# A nanobody against an actinomycete Rieske domain

A surface rich in glycine and exposed backbone offers a binder few side chains to grip. This site on a Rieske domain-containing protein from Actinomycetes is such a surface, with hydrophobic residues scattered through it and charged ones nearby, so a nanobody has to cover nonpolar atoms while keeping the polar groups hydrogen bonded.

Target sequence: MEVRVGSVEDVRRDGCRTVDVNGRRVGVISVGEEFYAISDRCPHMGASMCAGSLSGTLVAAGPHEYVYGKAGRVIRCPWHGWEFDIESGRSLLEPKRVGLKTYRVTQQDGEVVLHV

Starting nanobody: EVQLLESGGGLVQPGGSLRLSCAASGFRFRFFAMSWVRQAPGKGPEWVSGISGDGGYTYYADSVKGRFTISRDNSKNTLYLQMNSLRAEDTAVYYCAKAAASPDGIEFDYRGQGTLVTVSS

Backbone model:
Amino acid sequence: MEVRVGSVEDVRRDGCRTVDVNGRRVGVISVGEEFYAISDRCPHMGASMCAGSLSGTLVAAGPHEYVYGKAGRVIRCPWHGWEFDIESGRSLLEPKRVGLKTYRVTQQDGEVVLHV
Amino acid sequence: EVQLLESGGGLVQPGGSLRLSCAASGFRFRFFAMSWVRQAPGKGPEWVSGISGDGGYTYYADSVKGRFTISRDNSKNTLYLQMNSLRAEDTAVYYCAKAAASPDGIEFDYRGQGTLVTVSS
Repeated sequence: MEVRVGSVEDVRRDGCRTVDVNGRRVGVISVGEEFYAISDRCPHMGASMCAGSLSGTLVAAGPHEYVYGKAGRVIRCPWHGWEFDIESGRSLLEPKRVGLKTYRVTQQDGEVVLHV
Repeated sequence: EVQLLESGGGLVQPGGSLRLSCAASGFRFRFFAMSWVRQAPGKGPEWVSGISGDGGYTYYADSVKGRFTISRDNSKNTLYLQMNSLRAEDTAVYYCAKAAASPDGIEFDYRGQGTLVTVSS
């Protein structure tokens, strides 16, 4: 099923847009020229992920070396700051136990399209 | 339309301080991570500092740790860089950037036109 989220320009401006798909909230996130889709419901307390914000994190660059990476590809829950990788949906802290469902997103004729 | 307008650059002596500002408009500022990137004459872009959208996390290149402080005021859609203990090697054009970092790990989305910082005796 295809759901039209909005124009590329509008979604890039908003950063994250919530779409209701059969009673489920899906957040569609803009990062650079790309779009990602995750469940908009934080598994901790149900907060809207689109009401949160984006960040990067420190990533390993070798023995005892860390560099700033994943800039703009980590989303933080607005209430308690839980962090998730927007591409995989996995929690940064507890990746094997906690995650957000991810969805396929495409661009078609200047519009962002969610596939569910 | 996304706009990023840097200001606060100038000529300063070694050991001096400057505060850079970046006024943002045309997008939901508080959602996006922001960075400062600098480019010295004849060199490629160098990531300086980054901050999460909510302002809760800050990150610095090793060359500026302890001297520079990034901050943001989401009520004013403004990003800041406080630069202390300036050195000649800090001379560069400084750009405010949306979600930018090093080319290997971070997409460079938008940047402003920059503000020149010159550190000279």

All structures and binding outcomes here are computed predictions, with no affinity measurement behind them. Numbering runs sequentially along each chain and follows no antibody scheme. Mutations are always in the binder, and each mutant is built from and compared with the parent, the best design so far.

## 1. p.Tyr59Thr

Tyr59 in CDR2 hydrogen bonds to the backbone of target Gly56 and lies against target Gly56, Thr57, Leu58 and Tyr68. The threonine mutant is predicted to bind worse and is dropped. It has no reliably modelled pose, but threonine, despite its hydroxyl, is probably too short to cover the same patch.

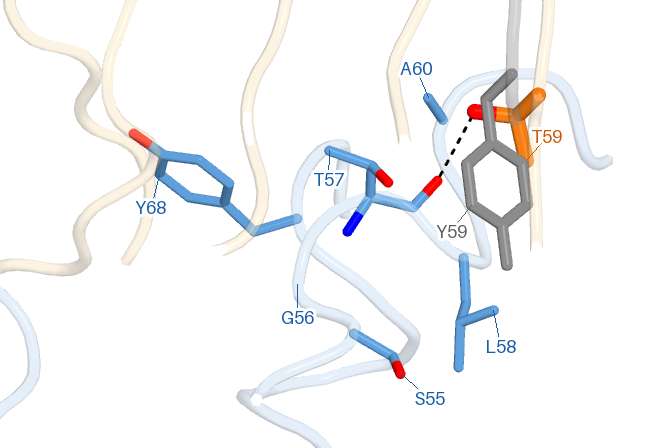
Binder p.Tyr59Thr, with the old side chain gray, the new one orange, and target residues including Gly56, Thr57, Leu58 and Tyr68 blue. Each close-up shows one of several predicted models, with close polar atoms joined by dashes; a bond that most other predictions lack is treated as absent in the text.

## 2. p.Gly53Met

Gly53, also in CDR2, makes a main-chain hydrogen bond with the backbone of target Leu54. With methionine, predicted affinity falls sharply, and the parent stays. The mutant's placement is uncertain. Such a close approach between backbones may leave no room for a side chain, or may require a conformation that favors glycine.

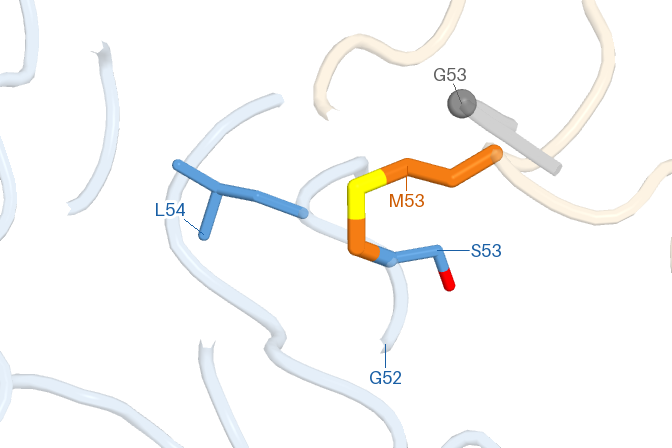
Binder p.Gly53Met beside target Gly52, Ser53 and Leu54.

## 3. p.Phe32Gln

The CDR1 ring of Phe32 rests on target Gly15 and Leu54. This mutant is predicted to bind far worse and is discarded. No dependable pose emerges, though a flexible, polar amide would plausibly be a poor substitute for a flat, nonpolar face against glycine and leucine.

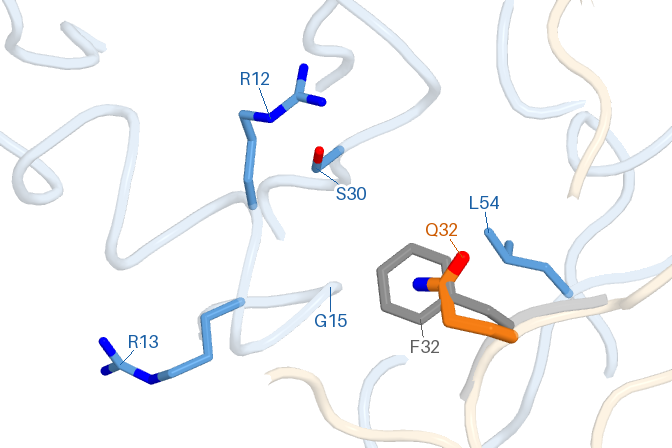
Binder p.Phe32Gln, laid onto the parent's pose, near target Gly15 and Leu54.

## 4. p.Tyr57Asp

Tyr57 in CDR2 leans on target Arg76 and Glu83, which carry opposite charges. Predicted affinity falls with aspartate, so tyrosine remains. The pose shifts, and the new carboxylate forms a salt bridge with Arg76 while sitting close to Glu83. Repulsion and lost packing probably outweigh the new ion pair.

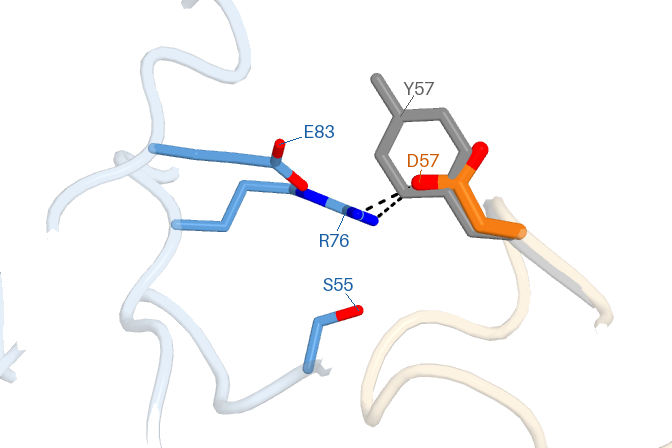
Binder p.Tyr57Asp with target Ser55, Arg76 and Glu83.

## 5. p.Arg28Asn

Arg28 in CDR1 pairs its backbone with that of target Arg13, lies against target Asp14, and hydrogen bonds to the backbones of target Asp14 and Cys50. The asparagine mutant is predicted to bind worse and is set aside. It keeps the Arg13 and Asp14 contacts but loses Cys50, suggesting that arginine's reach matters.

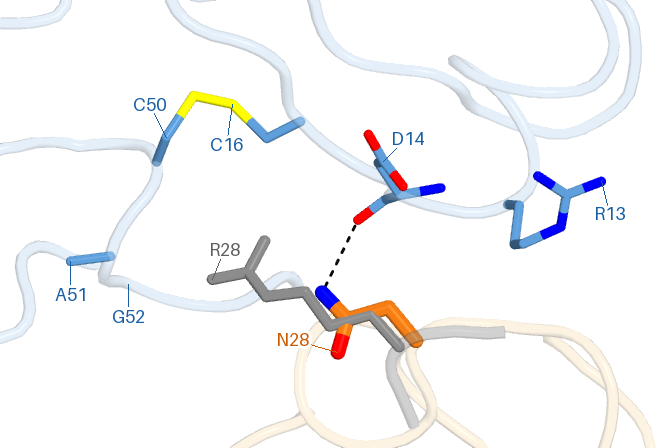
Binder p.Arg28Asn near target Arg13, Asp14 and Cys50.

## 6. p.Phe32Ile and p.Tyr57His

Here the binder changes both Phe32, which touches target Gly15 and Leu54, and Tyr57, which touches target Arg76 and Glu83. Predicted affinity falls steeply, and neither mutation is kept. There is no trustworthy pose to inspect. Losing the ring at position 32 would fit the glutamine result, but the histidine may also contribute.

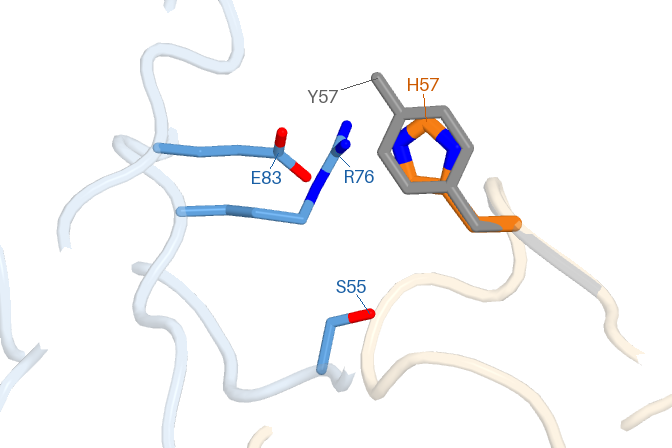
Binder p.Tyr57His, laid onto the parent's pose, with target Ser55, Arg76 and Glu83.

## 7. p.Ala100Tyr

Ala100 in CDR3 has no persistent contact with the target. The tyrosine mutant is predicted to bind far better and becomes the parent.

The new ring settles on target Val31 and Gly32. Next door, binder Ala101 gains packing against target Lys70 and uses its main chain to hydrogen bond with the backbone of target Ala71 and with target Arg73, while binder Tyr59 stops packing against target Gly56. The tyrosine probably helps both by covering nonpolar surface and by seating CDR3 where its backbone can find partners.

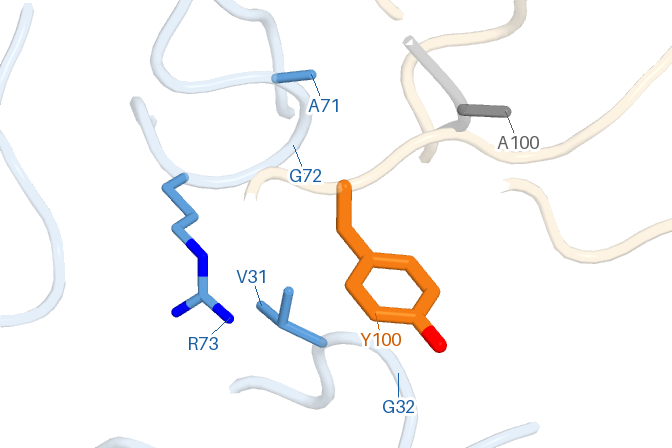
Binder p.Ala100Tyr, with the old binder laid onto the new pose, near target Val31, Gly32, Ala71 and Arg73.

## 8. p.Tyr57Gly and p.Pro103Lys

In this parent, binder Tyr57 rests on target Arg76, while Pro103 in CDR3 makes no lasting contact. Predicted affinity rises, and both mutations are carried forward. Neither new residue engages the target steadily, so the contacts do not explain the gain, and this mutant alone cannot apportion it.

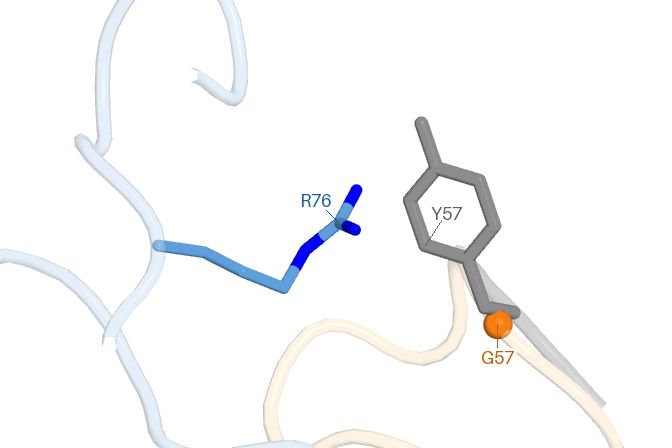
Binder p.Tyr57Gly beside target Arg76.

## 9. p.Phe32Trp and p.Asp109Ser

Binder Phe32 now lies against target Gly15, and Asp109 in CDR3 only grazes target Gly32. The double mutant is predicted to bind far worse and is dropped. Tryptophan contacts target Gly15 and Leu54, whereas serine finds no regular partner, which hardly explains so large a loss. The indole may be too bulky, or the acidic charge may matter, since Asp109 pairs with target Arg12 in the starting design.

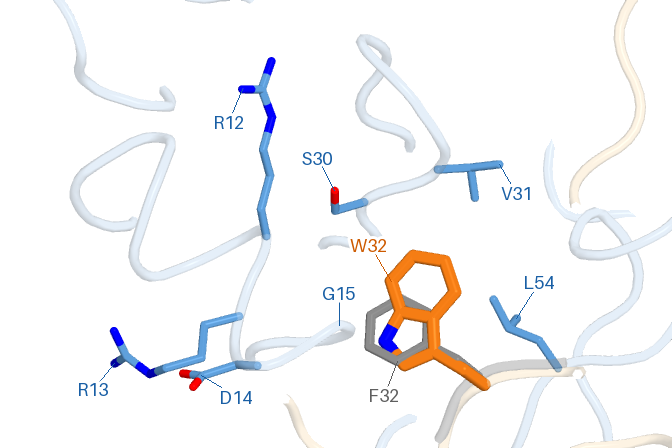
Binder p.Phe32Trp near target Arg12, Gly15 and Leu54.

## 10. p.Phe31Leu

Phe31 in CDR1 nestles among target Gly15, Cys16, Ile29, Gly52, Ser53, Leu54 and Ile75, and its backbone hydrogen bonds to that of Leu54. Leucine brings a large fall in predicted affinity, leaving the parent in place. The mutant cannot be placed with any certainty. Hydrophobicity alone seems insufficient, and the pocket probably needs the ring's size and flatness.

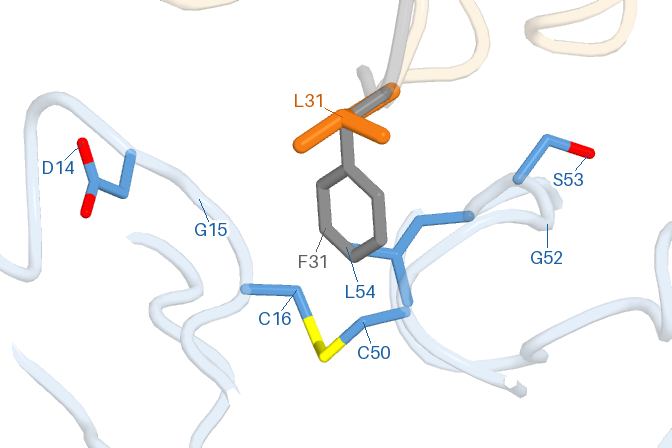
Binder p.Phe31Leu among target Gly15, Cys16, Gly52, Ser53 and Leu54.

## 11. p.Ala99Ile

Ala99 in CDR3 just brushes target Ala71 and Gly72. With isoleucine the design is predicted to bind better, and it takes over as parent. Ile99 packs against Ala71, and binder Asp109 regains its salt bridge with target Arg12. The larger side chain likely closes a gap that a methyl group leaves open.

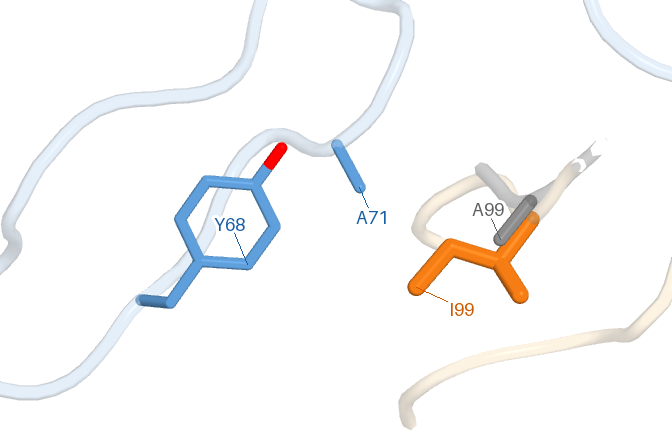
Binder p.Ala99Ile with target Tyr68 and Ala71.

## 12. p.Phe27Arg

Phe27 in CDR1 lies against target Arg13. Predicted affinity falls a long way with arginine, which is not kept. The new residue forms a salt bridge with target Asp14, but binder Arg28 loses its backbone hydrogen bond to Arg13, and binder Phe32 leaves target Leu54. The ion pair apparently cannot make up for a less well seated CDR1.

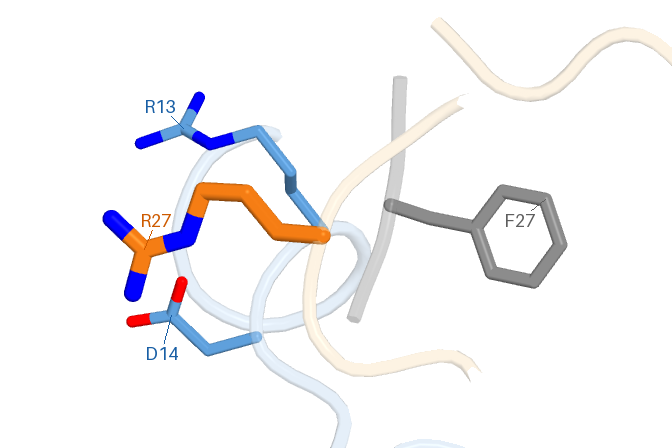
Binder p.Phe27Arg beside target Arg13 and Asp14.

## 13. p.Ile99Gly

This mutation removes the CDR3 side chain that rests on target Ala71. The mutant is predicted to bind worse, so isoleucine stays. Glycine only skims target Gly72. Binder Ile106 now meets Ala71, but binder Ala33 loses target Ser55, and the salt bridge from binder Asp109 to target Arg12 disappears. Together with the alanine comparison, this suggests that bulk at position 99 helps position the loop.

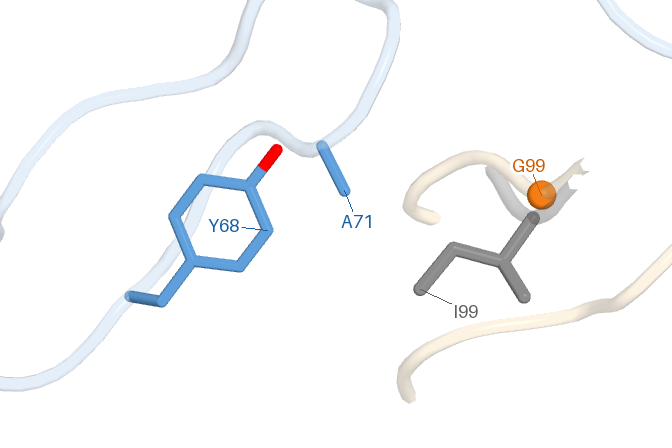
Binder p.Ile99Gly with target Tyr68 and Ala71.

## 14. p.Lys103Pro

Lys103 in CDR3, which has no stable contact with the target, reverts to proline while binder Gly57 is retained. Predicted affinity falls, and the parent keeps lysine. Proline makes no steady contact either, so any effect is presumably indirect, perhaps through loop flexibility or overall charge. Lysine therefore probably contributes to the gain in mutant 8, while the role of Gly57 remains unresolved.

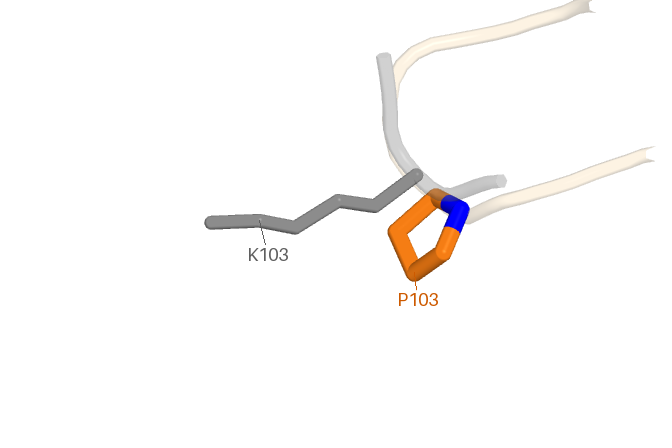
Binder p.Lys103Pro, with no target residue near enough to be drawn.

## 15. p.Arg30Asn

Arg30 in CDR1 makes only glancing contact with target Ala51 and Ser53. Predicted affinity is essentially unchanged, and the parent is retained. Asparagine touches target Gly52 and Ser53 just as lightly, so neither side chain seems to contribute much.

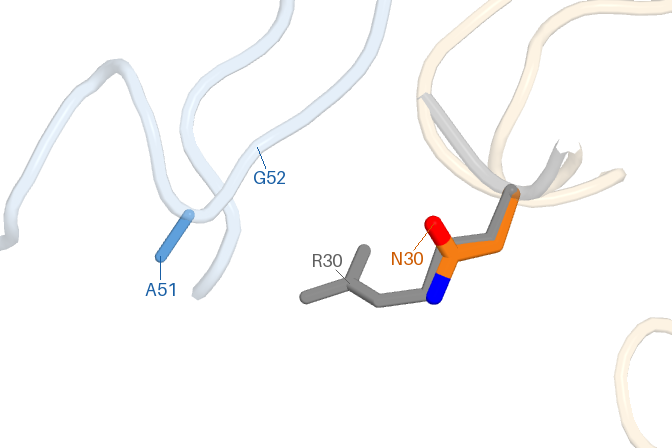
Binder p.Arg30Asn near target Ala51 and Gly52.

## 16. p.Tyr100Ala

Tyr100 in CDR3, which covers target Val31 and Gly32, returns to alanine. The revertant is predicted to bind worse, and tyrosine stays.

Alanine merely brushes target Val31 and Ala71. Binder Ala101 now packs against target Val31 and Arg73 but loses target Lys70, and the backbone hydrogen bond with Ala71 passes from it to binder Ser102. Binder Phe32 also loses target Leu54. The loop appears to rearrange without fully replacing the ring's contribution.

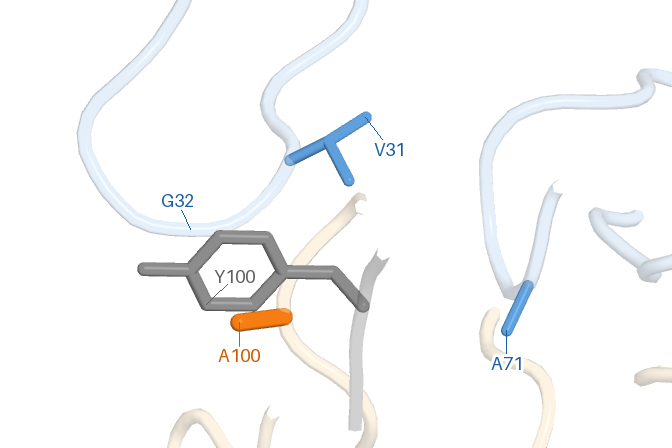
Binder p.Tyr100Ala with target Val31, Gly32 and Ala71.

## The resulting design

The best design overall is mutant 11, carrying p.Tyr57Gly, p.Ala99Ile, p.Ala100Tyr and p.Pro103Lys. It is predicted to bind far better than the starting nanobody, and its interface is modelled with confidence.

Final sequence: EVQLLESGGGLVQPGGSLRLSCAASGFRFRFFAMSWVRQAPGKGPEWVSGISGDGGGTYYADSVKGRFTISRDNSKNTLYLQMNSLRAEDTAVYYCAKIYASKDGIEFDYRGQGTLVTVSS

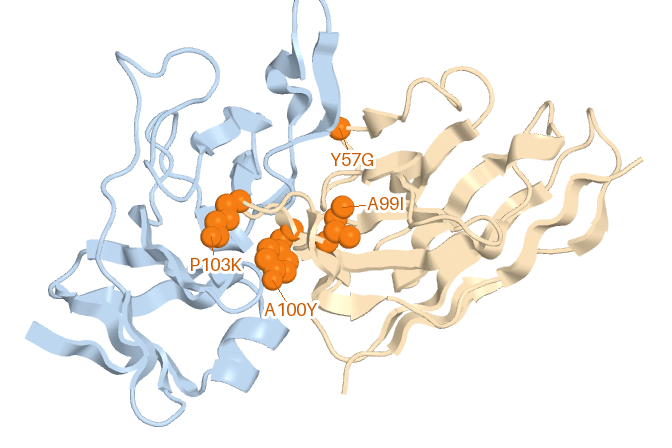
The whole final complex, with the target pale blue, the binder pale orange, and side chains that differ from the start as orange spheres.

## What this target wants from a binder

The predictions favor aromatic rings laid over the target's glycine-rich surface, supported by hydrogen bonds to its backbone. In CDR1, that means Phe31 in the pocket around target Cys16, Ile29 and Leu54, Phe32 over target Gly15, Phe27 against target Arg13, and a long donor, Arg28, reaching target Cys50. In CDR2, they favor Gly53 beside the backbone of target Leu54 and Tyr59 spanning target Gly56 to Leu58. Binder Asp54 pairs with target Arg76, though no mutant tests it.

In CDR3, the predictions favor an aliphatic side chain, Ile99, on target Ala71 and a ring, Tyr100, on target Val31 and Gly32, with the binder's Ala101 backbone hydrogen bonded alongside. Lysine is preferred to proline at binder position 103, for reasons the contacts do not reveal. Binder position 30 tolerates asparagine, and position 57 can do without its ring, at least alongside Lys103.

They argue against shrinking the anchoring side chains, adding bulk at binder position 53, or placing an acid near target Glu83. They also disfavor trading a packed ring for a salt bridge: at binder positions 27 and 57 the ion pair forms, yet predicted affinity falls.